The target is a DUF3717 domain-containing protein.

Target sequence: MSEISIHELEAAINFWRARSPSSGDELVLCKEASALSKPYALMIVQRQHTLSPDRLDGIAKLAWQSYVHLKNSL

Starting antibody Fv, with VH and VL each numbered sequentially: VH: EVQLVQSGAEVKKPGSSVKVSCKASGGTFSNYPISWVRQAPGQGLEWMGAIFIKYGLANYAQKFQGRVTITADESTSTAYMELSSLRSEDTAVYYCARGRFNPHLLAYWGQGTLVTVSS VL: NFMLTQPHSVSESPGKTVTISCTRSSGSISSSYVQWYQQRPGSAPTTVIYENNKRPSGVPDRFSGSIDSSSNSASLTISGLKTEDEADYYCQSYDYFGSPAIFGGGTKLTVL

Modelled complex:
Amino acid sequence: MSEISIHELEAAINFWRARSPSSGDELVLCKEASALSKPYALMIVQRQHTLSPDRLDGIAKLAWQSYVHLKNSL
Amino acid sequence: EVQLVQSGAEVKKPGSSVKVSCKASGGTFSNYPISWVRQAPGQGLEWMGAIFIKYGLANYAQKFQGRVTITADESTSTAYMELSSLRSEDTAVYYCARGRFNPHLLAYWGQGTLVTVSS
Amino acid sequence: NFMLTQPHSVSESPGKTVTISCTRSSGSISSSYVQWYQQRPGSAPTTVIYENNKRPSGVPDRFSGSIDSSSNSASLTISGLKTEDEADYYCQSYDYFGSPAIFGGGTKLTVL
Repeated sequence: MSEISIHELEAAINFWRARSPSSGDELVLCKEASALSKPYALMIVQRQHTLSPDRLDGIAKLAWQSYVHLKNSL
Repeated sequence: EVQLVQSGAEVKKPGSSVKVSCKASGGTFSNYPISWVRQAPGQGLEWMGAIFIKYGLANYAQKFQGRVTITADESTSTAYMELSSLRSEDTAVYYCARGRFNPHLLAYWGQGTLVTVSS
Repeated sequence: NFMLTQPHSVSESPGKTVTISCTRSSGSISSSYVQWYQQRPGSAPTTVIYENNKRPSGVPDRFSGSIDSSSNSASLTISGLKTEDEADYYCQSYDYFGSPAIFGGGTKLTVL
């Protein structure tokens, strides 16, 4: 399970947006959603269909890994 | 509350350029992409391009590639759209609109700027 | 890229219900979110539905959105029609790598 599609990345961003109970404000992204938004923007502009998880850095990598763990624990 | 205020109407001659401004207030300017959408008289909405301000990345519709430049100035919280080599069919109302983390959701719209291209 | 097709116009009486369709030409309607915008004469568009079926704050609950995968379409439904609902309505979706905002041709709603 190496490659992340842009659809999956969008789903991860939306997952974290929904789990931000202290942020009802659409103007403020939580740290996880914010960190994932950068690779998302790059994929759009560079027309990249997939992204290797190993190319995620710092908070973005943790946010992705936590999303996958939580999604699979349902 | 997010507000997008655009520059005033312009009358231009064919072959010239126009630069429309869009000043944002409310929220953090650079956190959200700004899209530009135009509407010719009596016609529908047409997306022109967007800028991811935080990353300095712009994306343009193929139809406008080479004629449109979208930029932003963080110090003034203002986005710009410049359209060159104007023709009569470029007569339209030009809107800026703000997405969330992506340019796909145009949640907030500016009031529009009428650009008239005539001799 | 794909196209979104809407009827050019619809009309209905006050108090009744209208449905405006938005049919996607290629690829699945479910592959990306659909938004709906209302544009009154002389005004900028405003969002009435986002992410297929969600309403922004301040939009009355008589506005609803839906997706139908079998007809490859989205629908905007307005119940309890009021004269203030008379406007142009645009559906919008996206191709991540083409145009991030693909609009339908618009539907003129007349409330008679």

Every structure and outcome here is a computed prediction, and none comes from measurement.

Does the VH R98S variant outperform the starting design in predicted binding, given that Arg98 in CDR-H3 only grazes target Leu27?

No, they are predicted to perform alike, so the starting design is the current lead. Serine grazes Leu27 too. VH Tyr108 gains a hydrogen bond to target Glu26, while VH Tyr32 loses its bonds to the backbone of target Leu27 and Val28, and these shifts may offset each other.

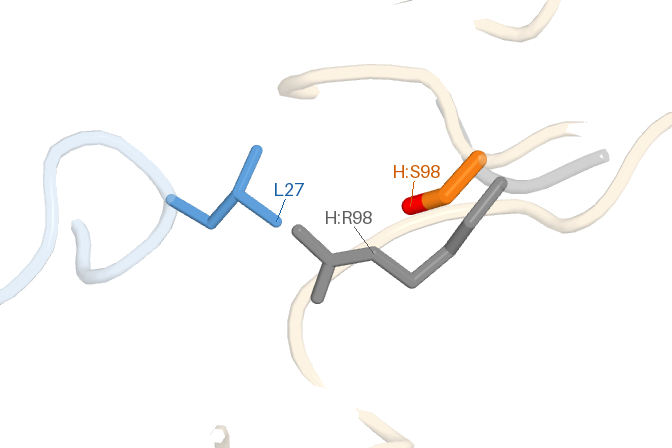
VH R98S is shown beside target Leu27, with the old side chain gray, the new one orange and the target blue. In every panel, a dashed line is a polar contact in that particular model; the text counts only contacts that most of the models share.

VL Tyr94 in CDR-L3 hydrogen-bonds to target Glu10. Which direction does predicted binding move with Y94R?

It stays essentially flat, and tyrosine is kept. Arginine forms a salt bridge with Glu10 and a hydrogen bond to target Tyr40, but among other shifts VL Tyr96 stops packing against Glu10. The charge pairing may merely repay that loss and the cost of stripping water from arginine.

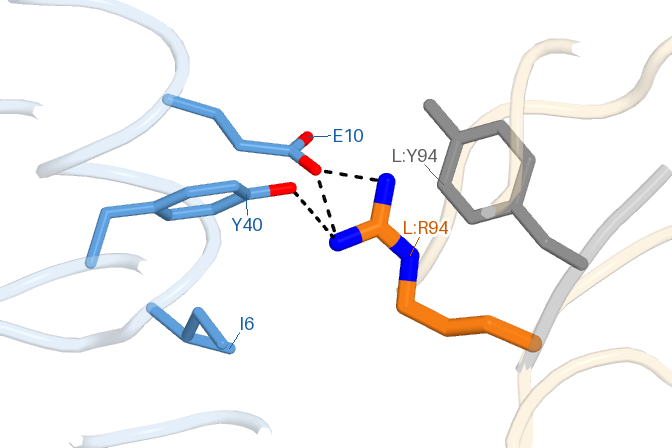
VL Y94R is shown with target Ile6, Glu10 and Tyr40.

VH Leu57 in CDR-H2 rests against target Leu42 and Val45. Would L57Q strengthen the antibody's grip?

No, modelled binding stays roughly where it was, and the current lead stands. Glutamine keeps the Val45 contact and gives up Leu42. Since a polar side chain is tolerated, this position probably lies at the edge of the hydrophobic patch.

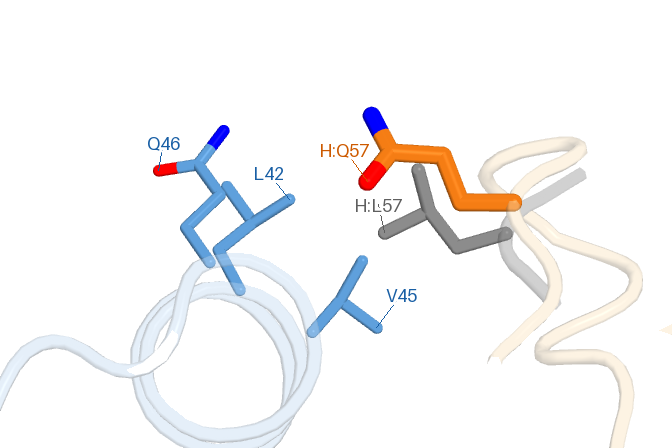
VH L57Q is shown with target Leu42, Val45 and Gln46.

VH Ala107 in CDR-H3 makes no lasting contact with the target. Is A107V a neutral change as far as binding goes?

No, it is predicted to be beneficial, and the variant becomes the current lead. Valine makes no lasting contact either, but VH Tyr32 now meets target Glu26 and VH Leu57 meets target Ala41. The branched side chain may help position the loops, though no direct contact explains the gain.

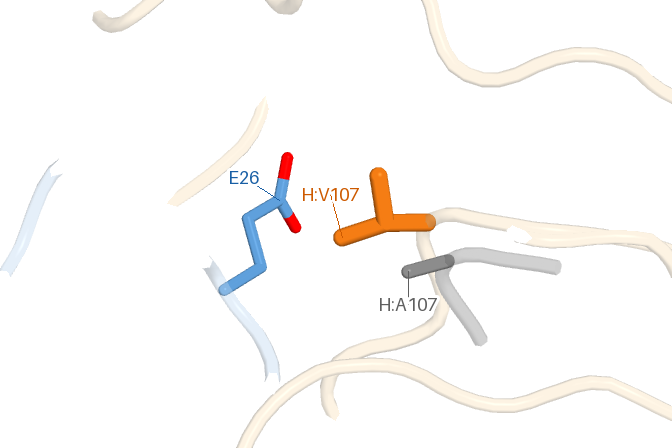
VH A107V is shown with target Glu26.

VH Phe101 in CDR-H3 lies against target Ile13, Asn14, Arg17 and Tyr40. Rank F101K against the current lead: which is expected to bind more strongly?

The current lead is predicted to be stronger, so phenylalanine stays. Lysine finds no stable contact, and VH Tyr32, Tyr55 and Arg100 lose interactions as well. A flexible cation probably suits neither the nonpolar surface of Ile13 and Tyr40 nor the positive charge of Arg17.

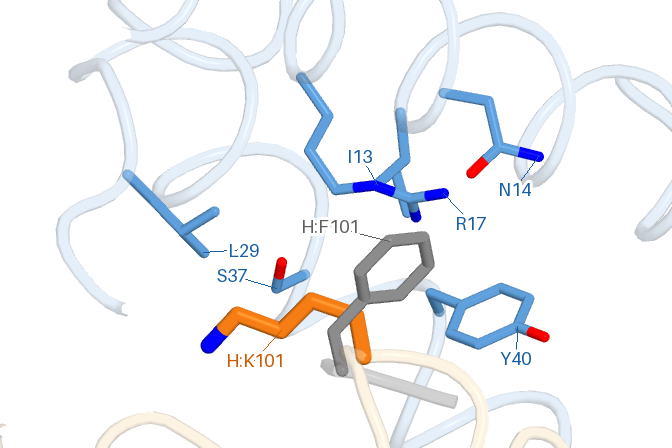
VH F101K is shown with target Ile13, Asn14, Arg17, Leu29, Ser37 and Tyr40.

VL Ser30 in CDR-L1 has no consistent partner on the target. Does the S30V variant outperform the current lead?

No, their computed binding is alike, and serine remains. Valine also fails to engage the target, and VH Arg100 loses its packing against target Glu26 at no evident cost. Extra hydrophobic surface seems to offer little when it has nothing to cover.

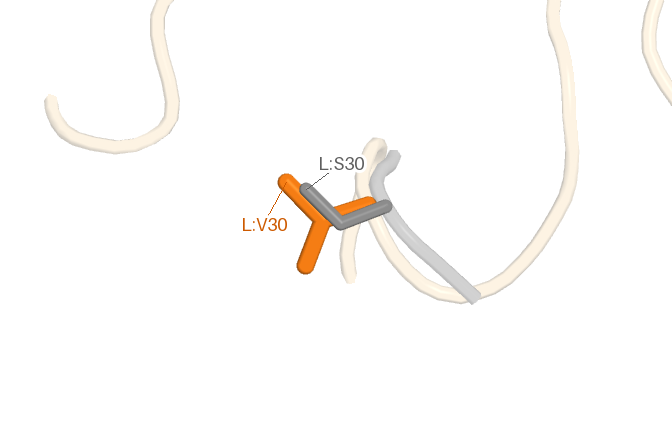
VL S30V is shown, with no target residue near enough to draw.

The backbone of VL Ser31, also in CDR-L1, hydrogen-bonds to target His7. Which way does binding move with S31T?

The prediction stays about level, so the change is not carried forward. Threonine only brushes His7, without the hydrogen bond. That bond may therefore contribute little.

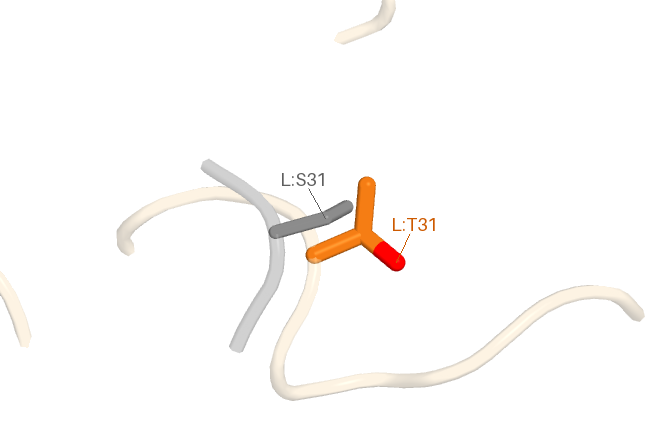
VL S31T is shown, with no target residue within drawing range.

VH His104 in CDR-H3 does not reliably touch the target. Would H104F tighten the antibody's hold?

Yes, it strengthens predicted binding and joins A107V in the current lead. Phenylalanine settles against target Ile44, and VL Tyr96 now reaches Ile44 too. Replacing a polar ring with a larger, nonpolar one probably lets VH and VL bury this hydrophobic side chain together.

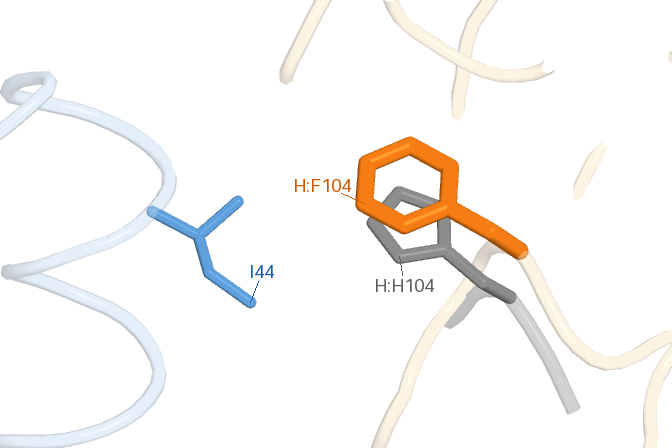
VH H104F is shown with target Ile44.

VH Asn102 in CDR-H3 makes only glancing contact with target Glu10 and Tyr40. Is N102W neutral for binding?

No, it is predicted to be highly detrimental, and asparagine stays. Tryptophan presses against target Glu10, Ile13 and Tyr40, but VH Phe52 and VL Tyr96 both lose target Ile44. The bulky ring seems to make room for itself by displacing more valuable packing.

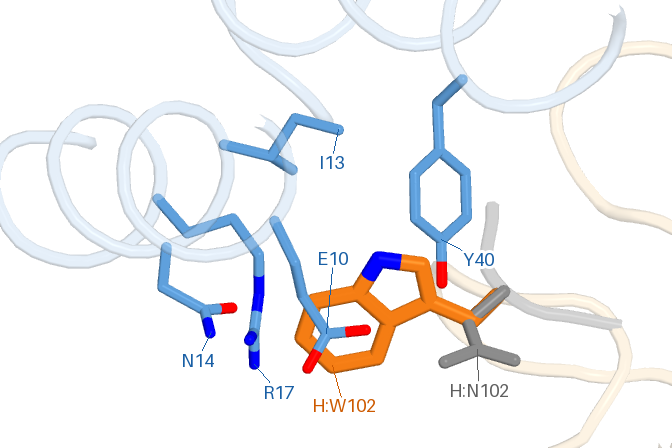
VH N102W is shown with target Glu10, Ile13, Asn14, Arg17 and Tyr40, with the old binder overlaid on the new pose.

VH Phe52 in CDR-H2 covers target Ala41, Ile44 and Val45. Between the F52I variant and the current lead, which is expected to bind more strongly?

The current lead is far stronger in the prediction and is retained. Isoleucine keeps Ala41 and Val45 but misses Ile44, and VH Leu57 loses Ala41. VL Lys54 also ends up near the like charge of target Arg17. Hydrophobicity alone appears insufficient without the ring's reach across this helix.

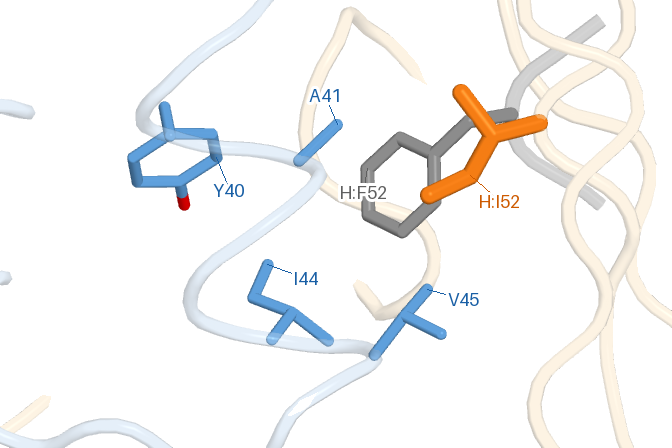
VH F52I is shown with target Tyr40, Ala41, Ile44 and Val45.

VH Pro103 in CDR-H3 lightly touches target Ile44. Does the P103F variant outperform the current lead?

No, it underperforms in modelled binding, so proline stays. The new ring packs against target Ile44 and Val45, and VH Phe52 loses those very residues. The rings probably compete for the same surface, and removing proline may also loosen the loop.

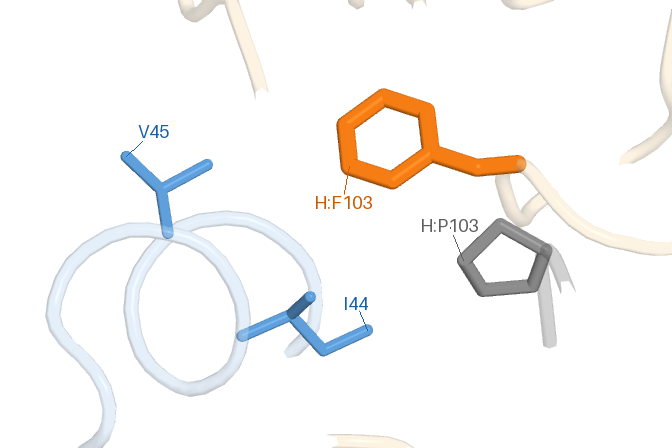
VH P103F is shown with target Ile44 and Val45.

VH Tyr55 in CDR-H2 hydrogen-bonds to target Ser37 and the backbone of Ser34 and Lys38, while lying along Ser37, Lys38 and Ala41. Which direction does binding move with Y55E?

It is predicted to move downward, and tyrosine is kept. Glutamate still touches Lys38 and Ala41, but it loses the hydrogen bonds and forms no salt bridge with the lysine. This helix seems to favor a ring bearing a hydroxyl over a complementary charge.

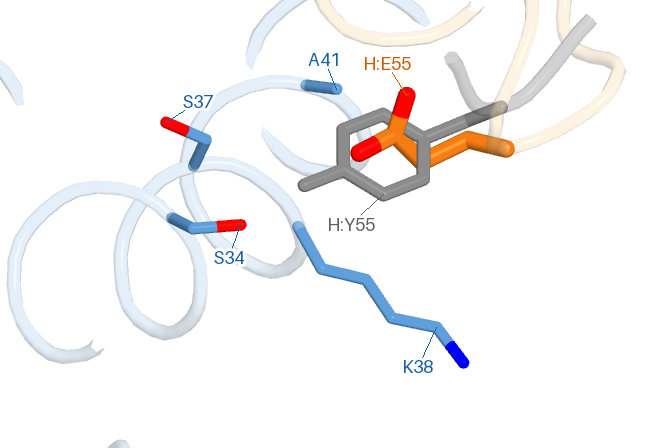
VH Y55E is shown with target Ser34, Ser37, Lys38 and Ala41.

Would VH N102H strengthen the grip at the CDR-H3 position where asparagine skims target Glu10 and Tyr40?

No, it weakens the predicted grip and is dropped. Histidine hydrogen-bonds to and packs against both residues, yet VH Phe52 and VL Tyr96 again lose target Ile44. Histidine and tryptophan bring the same loss, which suggests that a ring here crowds the interface even when its own contacts look favorable.

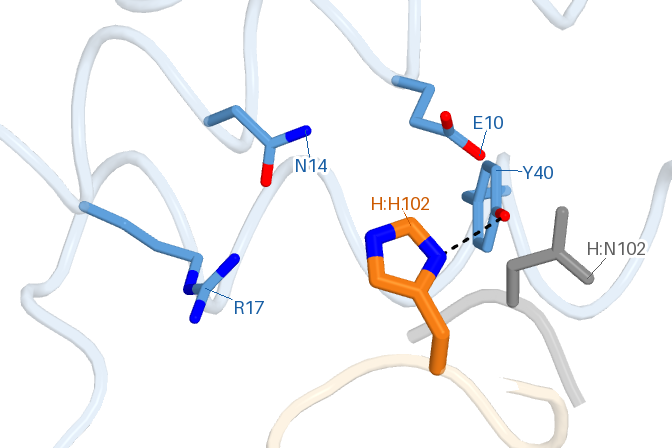
VH N102H is shown with target Glu10, Asn14, Arg17 and Tyr40.

In the current lead, VH Leu57 in CDR-H2 contacts target Ala41 and Leu42. Is L57Y a neutral change?

Yes, it is predicted to be about neutral, so leucine remains. Tyrosine keeps those contacts and adds target Val45. With glutamine and tyrosine each matching leucine, the exact coverage from this position appears to matter little.

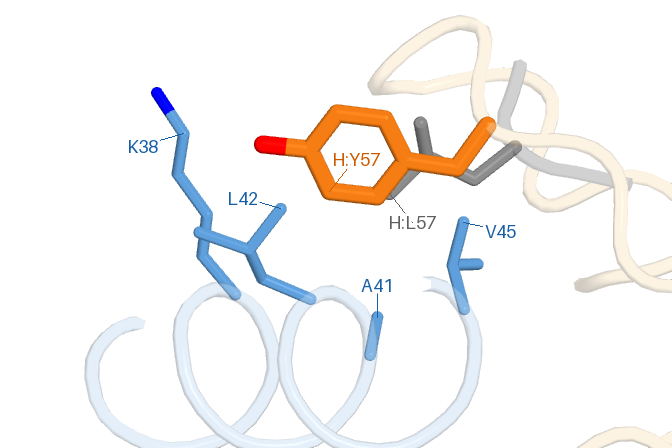
VH L57Y is shown with target Lys38, Ala41, Leu42 and Val45.

VL Tyr96 in CDR-L3 nestles against target Ile6, His7 and Ile44 and hydrogen-bonds to Glu10. Rank Y96T against the current lead: which has the stronger predicted binding?

The current lead does, and it keeps its place. Threonine retains only Ile6, which neighboring VL Phe97 now loses. The short side chain probably cannot span the target's helices or carry its hydroxyl as far as Glu10.

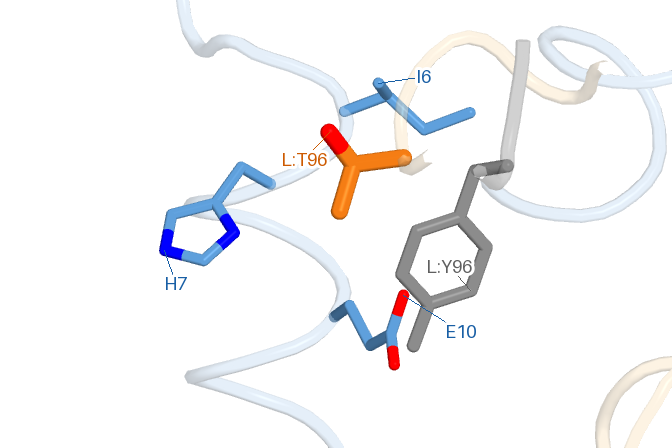
VL Y96T is shown with target Ile6, His7 and Glu10, with the old binder overlaid on the new pose.

Does the VH F52L variant, which replaces the CDR-H2 ring lying over target Ala41, Ile44 and Val45, outperform the current lead?

No, it is predicted to underperform by a wide margin, and phenylalanine stays. Like isoleucine, leucine holds Ala41 and Val45 but loses Ile44. Again VH Leu57 leaves Ala41 and VL Lys54 nears target Arg17. The matching results point to a need for the broad ring, wherever the aliphatic substitute branches.

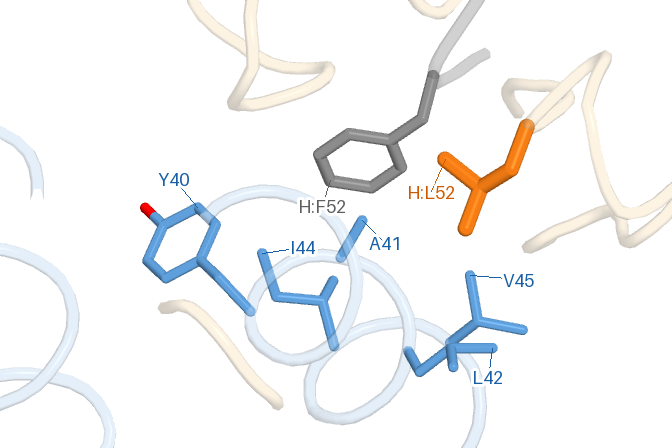
VH F52L is shown with target Tyr40, Ala41, Leu42, Ile44 and Val45.

VH Asn31 in CDR-H1 sits loosely beside the target loop residues Leu27, Val28 and Leu29. Which way does binding move with N31D?

Predicted binding moves upward, and the variant becomes the current lead. Aspartate packs against Leu29 and hydrogen-bonds to its backbone. VH Thr28 gains a backbone-to-backbone bond with Leu27, VH Tyr32 meets Val28 and VH Arg98 meets Leu27, although Tyr32 loses its packing with target Glu26 and VH Phe101 with target Arg17. The carboxylate, a strong hydrogen-bond acceptor, probably anchors the target loop against CDR-H1.

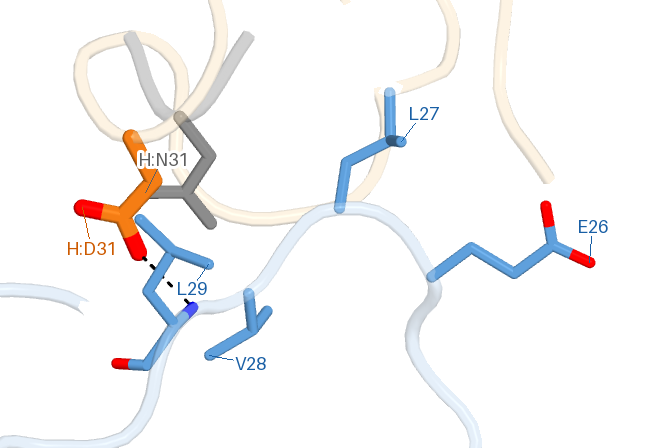
VH N31D is shown with target Glu26, Leu27, Val28 and Leu29.

The best design overall carries VH N31D, H104F and A107V, with VL unchanged. It ranks far above the starting design in predicted binding, and its interface is modelled with confidence.

Its sequence: VH: EVQLVQSGAEVKKPGSSVKVSCKASGGTFSDYPISWVRQAPGQGLEWMGAIFIKYGLANYAQKFQGRVTITADESTSTAYMELSSLRSEDTAVYYCARGRFNPFLLVYWGQGTLVTVSS VL: NFMLTQPHSVSESPGKTVTISCTRSSGSISSSYVQWYQQRPGSAPTTVIYENNKRPSGVPDRFSGSIDSSSNSASLTISGLKTEDEADYYCQSYDYFGSPAIFGGGTKLTVL

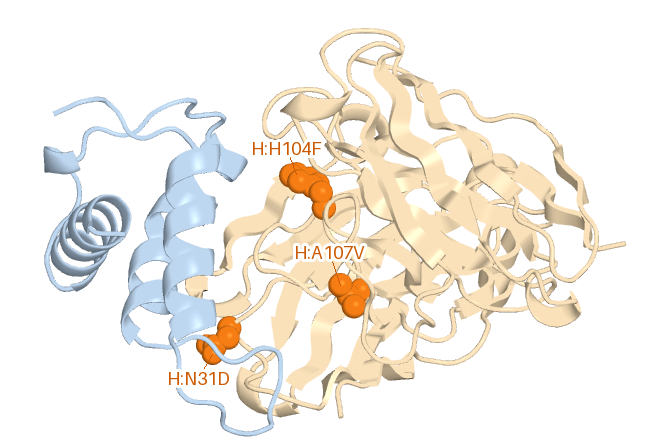
The whole final complex is shown with the target pale blue, the binder pale orange and the side chains that differ from the start as orange spheres.

Against this target, the predictions favor hydrophobic cover around target Ile44, supplied by phenylalanines at VH 52 and 104, a compact proline at VH 103 and a tyrosine at VL 96 that also bonds to target Glu10. They favor an aromatic ring at VH 101 against target Tyr40, and a hydrogen-bonding tyrosine at VH 55 along the target helix from Ser34 to Lys38. Aspartate at VH 31 suits the backbone of the target loop at Leu29, and valine at VH 107 appears to help indirectly. VH 57 and 98 and VL 30, 31 and 94 tolerate the changes tried, without predicted gain.

The predictions disfavor aliphatic replacements at VH 52, a short side chain at VL 96, lysine at VH 101 and glutamate at VH 55. They also disfavor aromatic rings at VH 102 and 103, where new contacts come at the expense of the existing packing around target Ile44.